Side-chain replacements in an antibody Fv against D-alanine--poly(phosphoribitol) ligase subunit 2

The starting design was an antibody Fv directed at bacterial D-alanine--poly(phosphoribitol) ligase subunit 2. All structures and binding outcomes described here were computed, not measured. Residues are numbered sequentially along each chain, not by an antibody convention.

Target: MADLSAVITGFIRENFIAGRSDVSIDPDESLIESGIMDSTGVLELVEYLESTFDIKVEDEELVPENLETVNNIITFLRAKGVA

Starting design: VH: QVQLQESGAELVRPGASVKLSCKASGYTRSINEFNWVKQRPGQGLEWIGNIDLFLNKINYNQKFKDKATLTVDKSSNTAYIQLSSPTSEDSAVYYCTRRQGYKVYWGQGTTLTVSA VL: DIQLTQSPALMSASPGEKVTMTCSASSSVNSMYWYQQKPRSSPKPWIYLTSNLASGVPARFSGSGSGTSYSLTISSMEAEDAATYYCQQFDSLPSTFGGGTKLELK

Modelled complex:
Amino acid sequence: MADLSAVITGFIRENFIAGRSDVSIDPDESLIESGIMDSTGVLELVEYLESTFDIKVEDEELVPENLETVNNIITFLRAKGVA
Amino acid sequence: QVQLQESGAELVRPGASVKLSCKASGYTRSINEFNWVKQRPGQGLEWIGNIDLFLNKINYNQKFKDKATLTVDKSSNTAYIQLSSPTSEDSAVYYCTRRQGYKVYWGQGTTLTVSA
Amino acid sequence: DIQLTQSPALMSASPGEKVTMTCSASSSVNSMYWYQQKPRSSPKPWIYLTSNLASGVPARFSGSGSGTSYSLTISSMEAEDAATYYCQQFDSLPSTFGGGTKLELK
């Protein structure tokens, strides 16, 4: 089984936190309200998820309920068929 | 390549409403956020507000909530700022910006001059 | 609102000198962004996420800090570094800028 949490947090650290090892990512905390990711960072995340997991994210699916926390993203990926 | 192209310089009389634009291009999807920043001659930078289309929010700096109205035309990826009842204090360069991941993009700025 | 106070407001340095300027936040933020602005030009992204240099920024620049205290450092001043530097926070709405540090060549 893929470790979705590790893949997602790895991308977030590399692209939105870059060089700040002391920032923790709470999997249930909003990435946007915490300032880790801005709302345009969602689009970069989606591009990464599509290419990494070979899925298609529809524009209607670009909503906070699917993408705002690490656990939301994991749930969303599993609903798209990612194990 | 990512670009934010702002409308040209404006010269207006006091009280004549003005609307400035910012068109985004070079992105793979529709832009979901625009910010506006004001800089008066020889002075610092002030954040006016943003439109966040992912969160469906318009956020204003309280200082500007009665001066500026932010709108967006999603079909053209164009943001607008309308300034009501301009005075000489509104003469400034207005920048549109957005943050994408860790990068911040700036338009070239639009100079607004409000004549006496 | 989170107020950002930049110090000093004005400073000068000779070529080769080390330059350090600060940006203090009225409450804790996660990161700081820095911009360089020269006369008649738009601000240019300079440092993002506290310590990362934007594209094209010379390696003599660095950024550091956490919580309420952040700094921008030039290891060896060059004439082209004379400019005004602004800090900005994106962690709390409204987003805010510091008042700027004007760096002049001595």

The Fv sat mainly on its heavy-chain loops. In CDR-H1, Arg29 formed salt bridges with target Glu50 and Asp59. In CDR-H2, Phe54 lay against a largely nonpolar patch including target Ile32, Val42, Leu62, Val63 and Pro64, while Asp52 hydrogen-bonded to target Ser39. In CDR-H3, Arg99 paired with target Asp38. Light-chain Leu49 touched target Phe16. Each trial modified the best design so far, and only improvements were carried forward.

Trial 1 combined heavy-chain Ser30→Pro, Glu33→Gln and Gln100→Tyr with light-chain Thr50→Arg. In silico, affinity improved over the starting design, and all four were kept. Pro30 met target Asp59 and Leu62, where serine had made no stable contact. Gln33 stayed against target Thr40 and added a hydrogen bond to Ser39, shedding a negative charge near an acidic surface. Tyr100 exchanged glutamine's hydrogen bond to target Glu44 for packing against Leu43, and Arg50 reached target Ala18. The trial could not apportion credit among them.

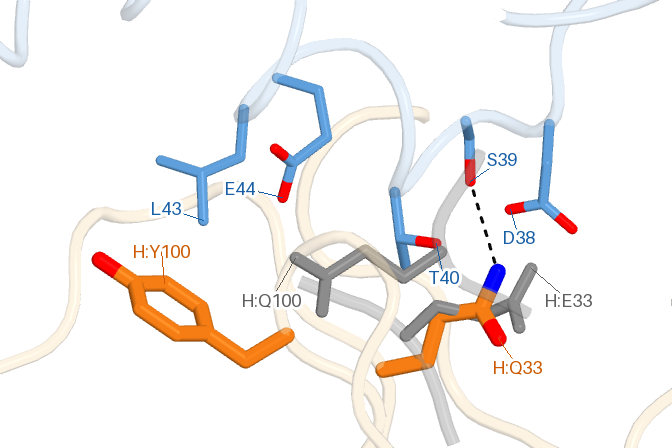
Heavy-chain Glu33→Gln and Gln100→Tyr near target Asp38, Ser39, Thr40, Leu43 and Glu44, with old side chains gray, new ones orange and target residues blue. Here and below, any dashes link polar atoms that lie close in one sampled model; the description keeps to bonds found in a majority of the models.

In trial 2, heavy-chain Tyr100→Pro produced much weaker predicted binding. Tyrosine had rested on target Leu43, but the variant could not be placed reliably. Proline removes the aromatic ring and restricts the backbone, either of which could have unsettled CDR-H3.

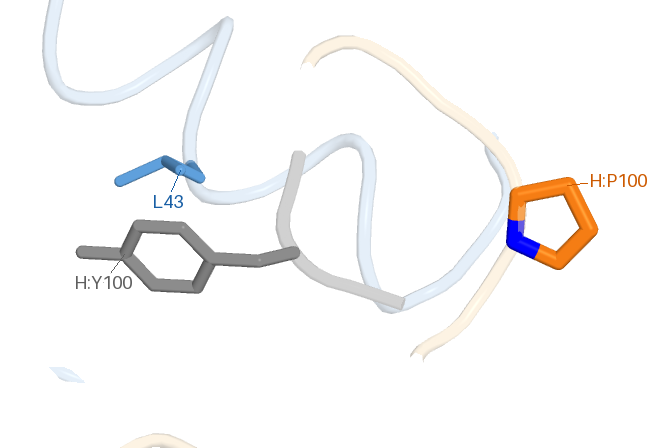
Heavy-chain Tyr100→Pro, laid onto the earlier pose, beside target Leu43.

Trial 3 made heavy-chain Phe54→Met, and the modelled consequence was greatly weakened binding. The ring had covered target Ile32, Ser39, Val42 and Leu62 through Pro64, whereas the variant had no dependable pose. Methionine is also hydrophobic, so the patch probably needed a broad, rigid shape as well.

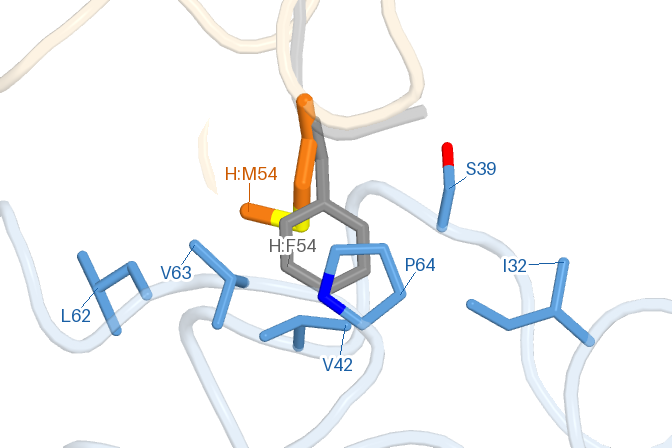
Heavy-chain Phe54→Met, laid onto the earlier pose, with target Ile32, Ser39, Val42, Leu62, Val63 and Pro64.

In trial 4, light-chain Asn30→Ser conferred diminished predicted binding relative to the best design so far. This CDR-L1 asparagine had touched target Ile17, while the shorter serine apparently could not reach the surface. Heavy-chain Tyr102 also lost contact with target Phe16.

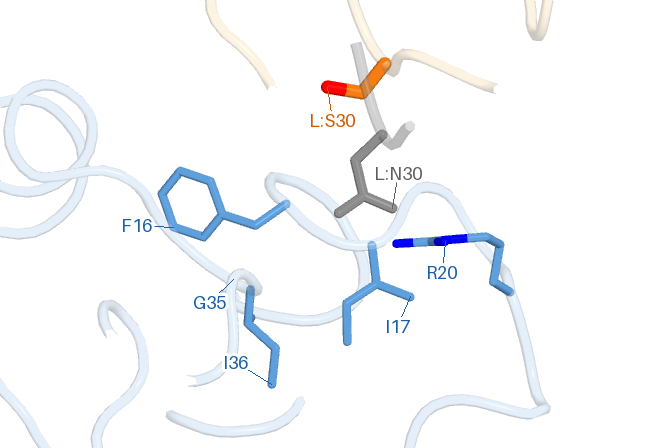
Light-chain Asn30→Ser near target Phe16, Ile17, Arg20, Gly35 and Ile36.

For heavy-chain Leu55→Pro, in trial 5, the computed result was much weaker binding. Leucine had contacted target Ile32 and Ser39, and proline kept only Ile32. Despite some new contacts nearby, heavy-chain Gly101 lost its backbone hydrogen bond to target Thr40, and heavy-chain Asp52 came close to target Asp38. Proline may have distorted CDR-H2 and brought these like charges together.

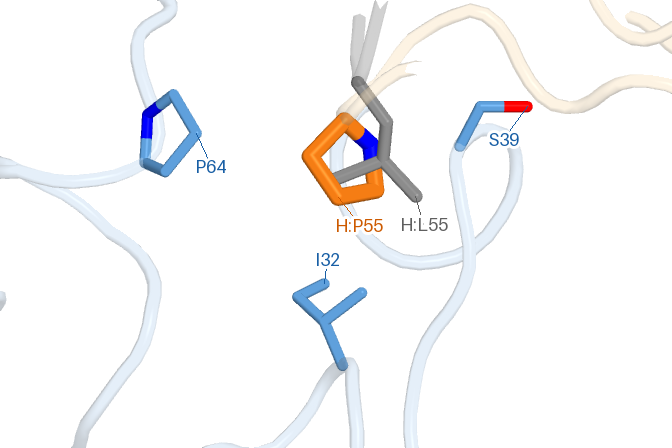
Heavy-chain Leu55→Pro with target Ile32, Ser39 and Pro64.

Trial 6 combined heavy-chain Arg29→Ile, Phe54→Gln, Gly101→Pro and Tyr102→Val. In silico, affinity declined sharply, and no trustworthy pose emerged. The replacements removed the charge that paired with target Glu50 and Asp59, the ring on the nonpolar patch, the backbone NH beside target Thr40, and the ring against target Phe16 and Glu44. No single one could be blamed.

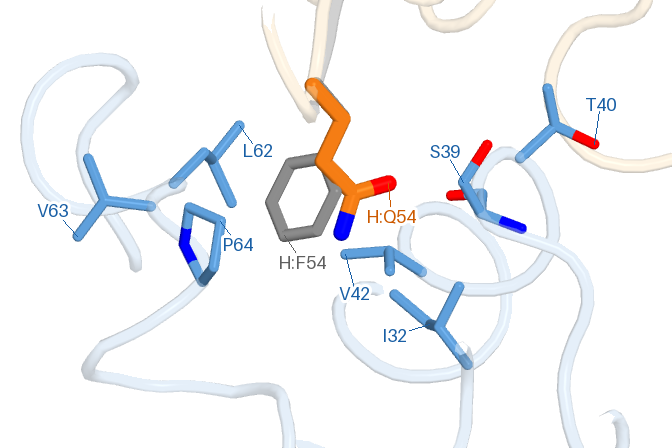
Heavy-chain Phe54→Gln, laid onto the earlier pose, with target Ile32, Ser39, Thr40, Val42, Leu62, Val63 and Pro64.

In trial 7, heavy-chain Tyr27→Asn produced weaker predicted binding. This CDR-H1 tyrosine had hydrogen-bonded to target Asp59, whereas asparagine made no lasting contact. Loss of either that bond or the ring's bulk could have been responsible.

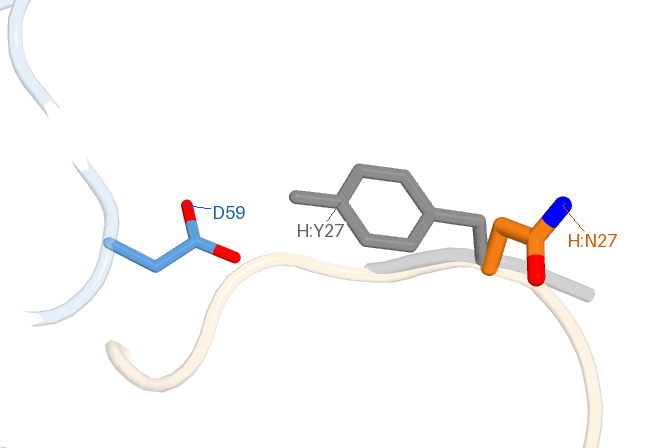
Heavy-chain Tyr27→Asn beside target Asp59.

Trial 8 was the reversion light-chain Arg50→Thr, and its modelled consequence was weakened binding. The CDR-L2 contact with target Ala18 disappeared, as did a hydrogen bond from heavy-chain Arg99 to target Thr40. This isolated a contribution from one replacement of trial 1, perhaps reflecting arginine's reach or its positive charge near an acidic protein.

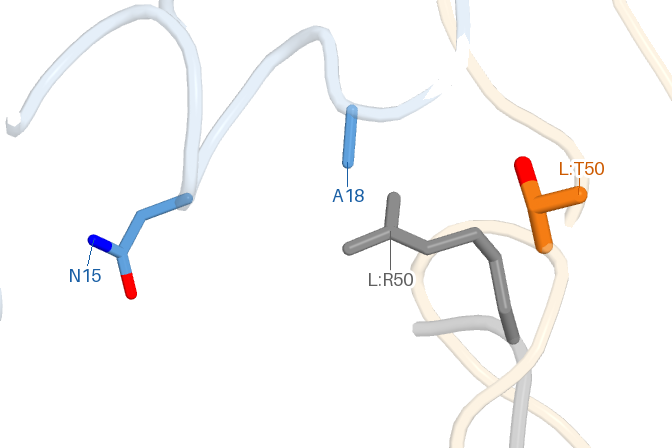
Light-chain Arg50→Thr near target Asn15 and Ala18.

In trial 9, heavy-chain Pro30→Leu was predicted to diminish binding greatly against the best design so far. Proline had fitted against target Asp59 and Leu62. Leucine, although larger, held neither, and heavy-chain Tyr27 lost its bond to Asp59. Proline's constrained backbone probably helped shape CDR-H1 for this surface.

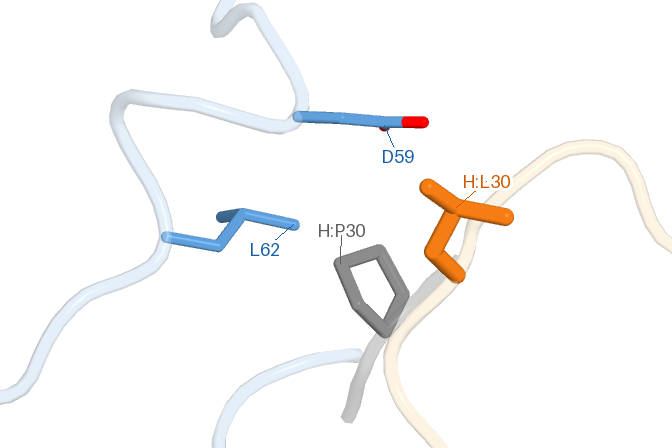
Heavy-chain Pro30→Leu with target Asp59 and Leu62.

For heavy-chain Tyr102→Phe, in trial 10, computed binding was essentially unaltered, and tyrosine was retained. Phenylalanine preserved the packing against target Phe16 and Glu44 and the backbone hydrogen bond to Glu44, and also touched target Asn15. The hydroxyl therefore seemed dispensable.

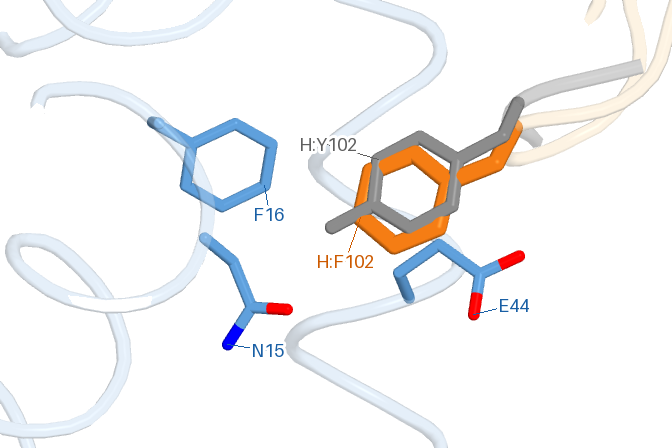
Heavy-chain Tyr102→Phe with target Asn15, Phe16 and Glu44.

Trial 11 made heavy-chain Asn32→Gly. In silico, affinity improved, and the variant became the best design so far. Both residues only grazed target Thr40. Elsewhere, heavy-chain Tyr27 and Arg99 lost their hydrogen bonds to target Asp59 and Thr40, respectively, and heavy-chain Tyr102 left target Phe16. The contacts did not explain the gain, though glycine may have eased strain in CDR-H1.

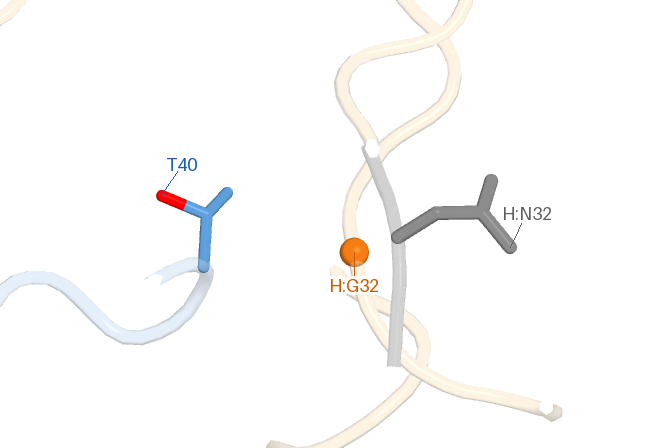
Heavy-chain Asn32→Gly beside target Thr40.

In trial 12, heavy-chain Tyr100→Ser produced much weaker predicted binding. Serine scarcely reached target Leu43, which tyrosine had covered. Heavy-chain Arg99 and Gly101 gained hydrogen bonds to target Thr40, but these apparently could not make up for the lost nonpolar packing.

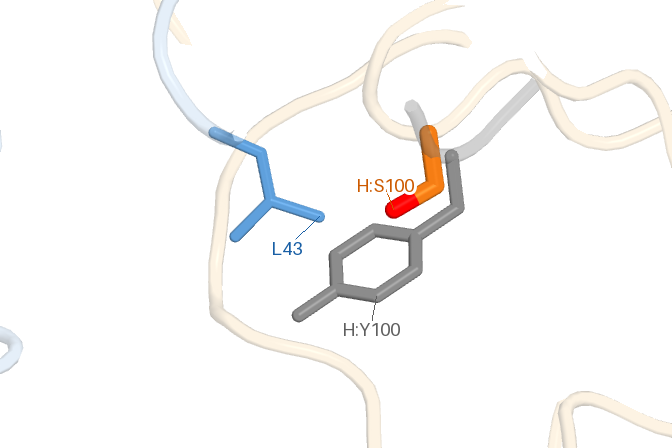
Heavy-chain Tyr100→Ser beside target Leu43.

Trial 13 made heavy-chain Phe54→Val, with greatly weakened binding as the modelled consequence. Phenylalanine had spanned target Ile32, Val42, Leu62, Val63, Pro64 and Leu67, of which valine reached only Val42. Together with the methionine result, this suggested that an aliphatic side chain was a poor substitute for the ring.

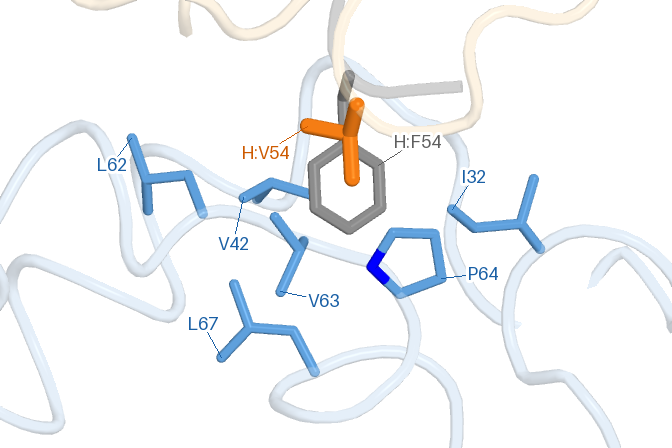
Heavy-chain Phe54→Val with target Ile32, Val42, Leu62, Val63, Pro64 and Leu67.

In trial 14, heavy-chain Tyr100→Ile conferred far poorer predicted binding than the best design so far. Isoleucine did not maintain tyrosine's contact with target Leu43. Hydrophobicity alone thus seemed insufficient without the reach and flat face of the ring.

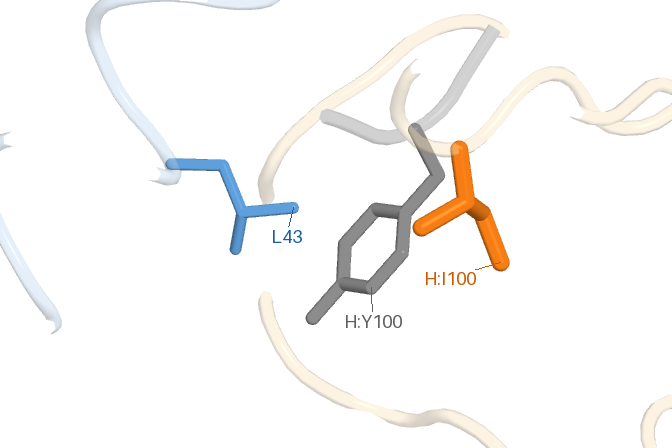
Heavy-chain Tyr100→Ile beside target Leu43.

For heavy-chain Ile31→Trp, in trial 15, much weaker binding was computed. This CDR-H1 isoleucine had nestled among target Val42, Leu43 and Leu62, and tryptophan lost Val42. Heavy-chain Pro30 and Phe54 also lost contact with target Leu62 and Leu67, respectively, suggesting that the bulky indole displaced its neighbors.

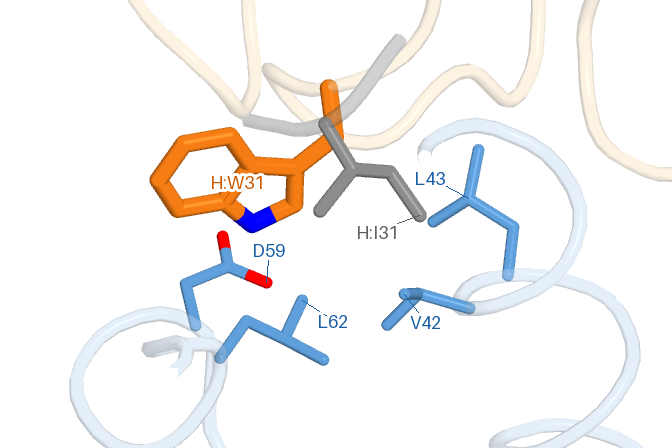
Heavy-chain Ile31→Trp with target Val42, Leu43, Asp59 and Leu62.

Trial 16 made heavy-chain Tyr100→Thr. In silico, affinity fell steeply. Threonine only brushed target Leu43, and a new backbone hydrogen bond between heavy-chain Gly101 and target Thr40 did not compensate. Like proline, serine and isoleucine, it lacked the large ring that seemed to suit this position.

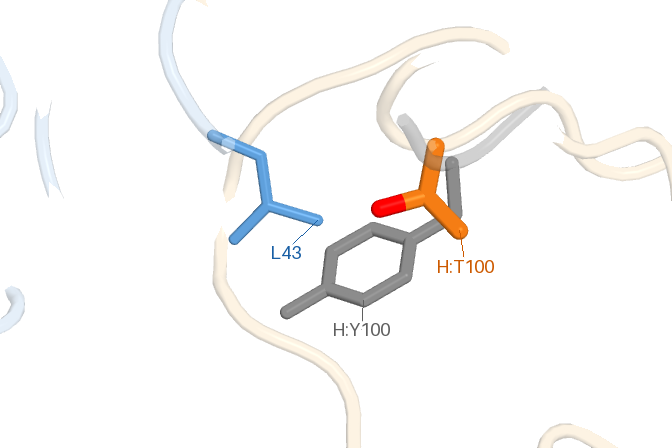
Heavy-chain Tyr100→Thr beside target Leu43.

In trial 17, heavy-chain Asp52→Asn produced much weaker predicted binding. The hydrogen bond to target Ser39 survived, but heavy-chain Gln33 lost its packing against target Thr40, and heavy-chain Leu55 left Ser39. The carboxylate may have been a stronger acceptor or helped organize the adjacent loops, although these small contact changes did not fully explain the size of the loss.

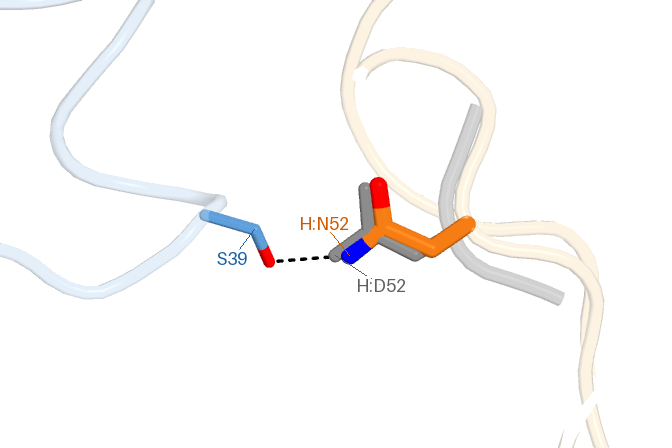
Heavy-chain Asp52→Asn beside target Ser39.

Trial 18 made heavy-chain Tyr27→Phe. The modelled consequence was strengthened binding, and the replacement was kept. Tyrosine had by then only skimmed target Asp59, and phenylalanine made no persistent target contact. Heavy-chain Arg99 regained its hydrogen bond to target Thr40, while heavy-chain Pro30 lost target Leu62. Taken with the asparagine result, this suggested that the ring mattered more than the hydroxyl, perhaps as internal support for CDR-H1.

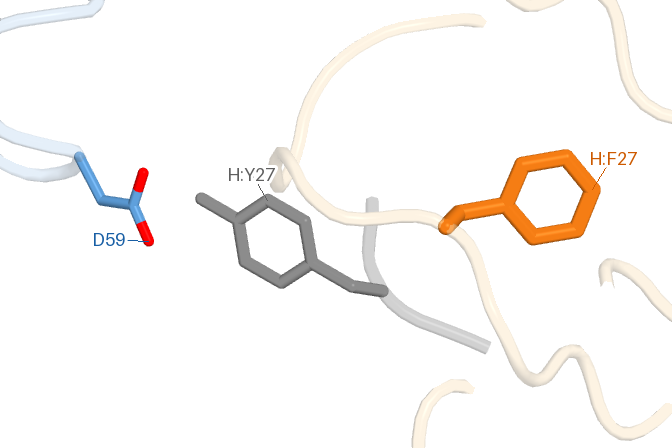
Heavy-chain Tyr27→Phe beside target Asp59.

The design from trial 18 was the best overall, with a confidently modelled interface and far better predicted binding than the start. It carried heavy-chain Tyr27→Phe, Ser30→Pro, Asn32→Gly, Glu33→Gln and Gln100→Tyr, together with light-chain Thr50→Arg.

Final design: VH: QVQLQESGAELVRPGASVKLSCKASGFTRPIGQFNWVKQRPGQGLEWIGNIDLFLNKINYNQKFKDKATLTVDKSSNTAYIQLSSPTSEDSAVYYCTRRYGYKVYWGQGTTLTVSA VL: DIQLTQSPALMSASPGEKVTMTCSASSSVNSMYWYQQKPRSSPKPWIYLRSNLASGVPARFSGSGSGTSYSLTISSMEAEDAATYYCQQFDSLPSTFGGGTKLELK

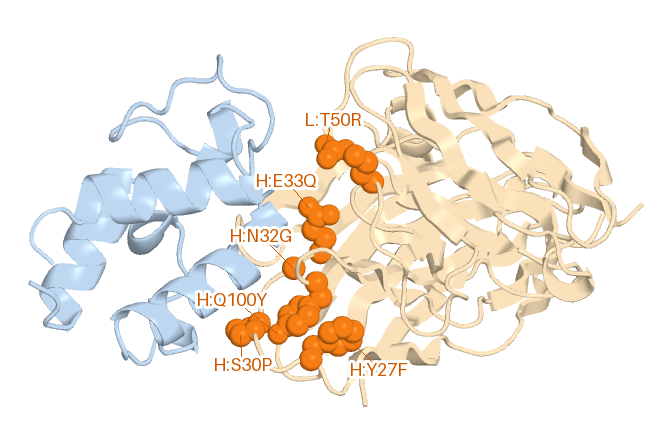
The whole final complex, with the target pale blue, the binder pale orange and side chains that differ from the start as orange spheres.

Overall, the predictions favored close coverage of the target's nonpolar surface by the heavy chain. That meant phenylalanine at 54 on the patch formed by target Ile32, Val42, Leu62 through Pro64 and Leu67, with leucine beside it at 55. It also meant a compact isoleucine at 31 among target Val42, Leu43 and Leu62, and a large ring at 100 against Leu43. Either tyrosine or phenylalanine served at 102, against target Glu44.

Polar contacts bordered this core. Heavy-chain Asp52 and Gln33 bonded to target Ser39, and aspartate was strongly preferred to asparagine at 52. Heavy-chain Arg29 paired with target Glu50 and Asp59, and Arg99 with target Asp38, although neither arginine was tested alone. Heavy-chain Pro30, Gly32 and Phe27 were favored, possibly for loop shape. In the light chain, the predictions preferred Asn30, which ended up bonded to target Arg20, and Arg50, although it held no steady contact in the final model. They disfavored non-aromatic replacements at heavy-chain 27, 54 and 100, tryptophan at 31, leucine at 30 and proline at 55.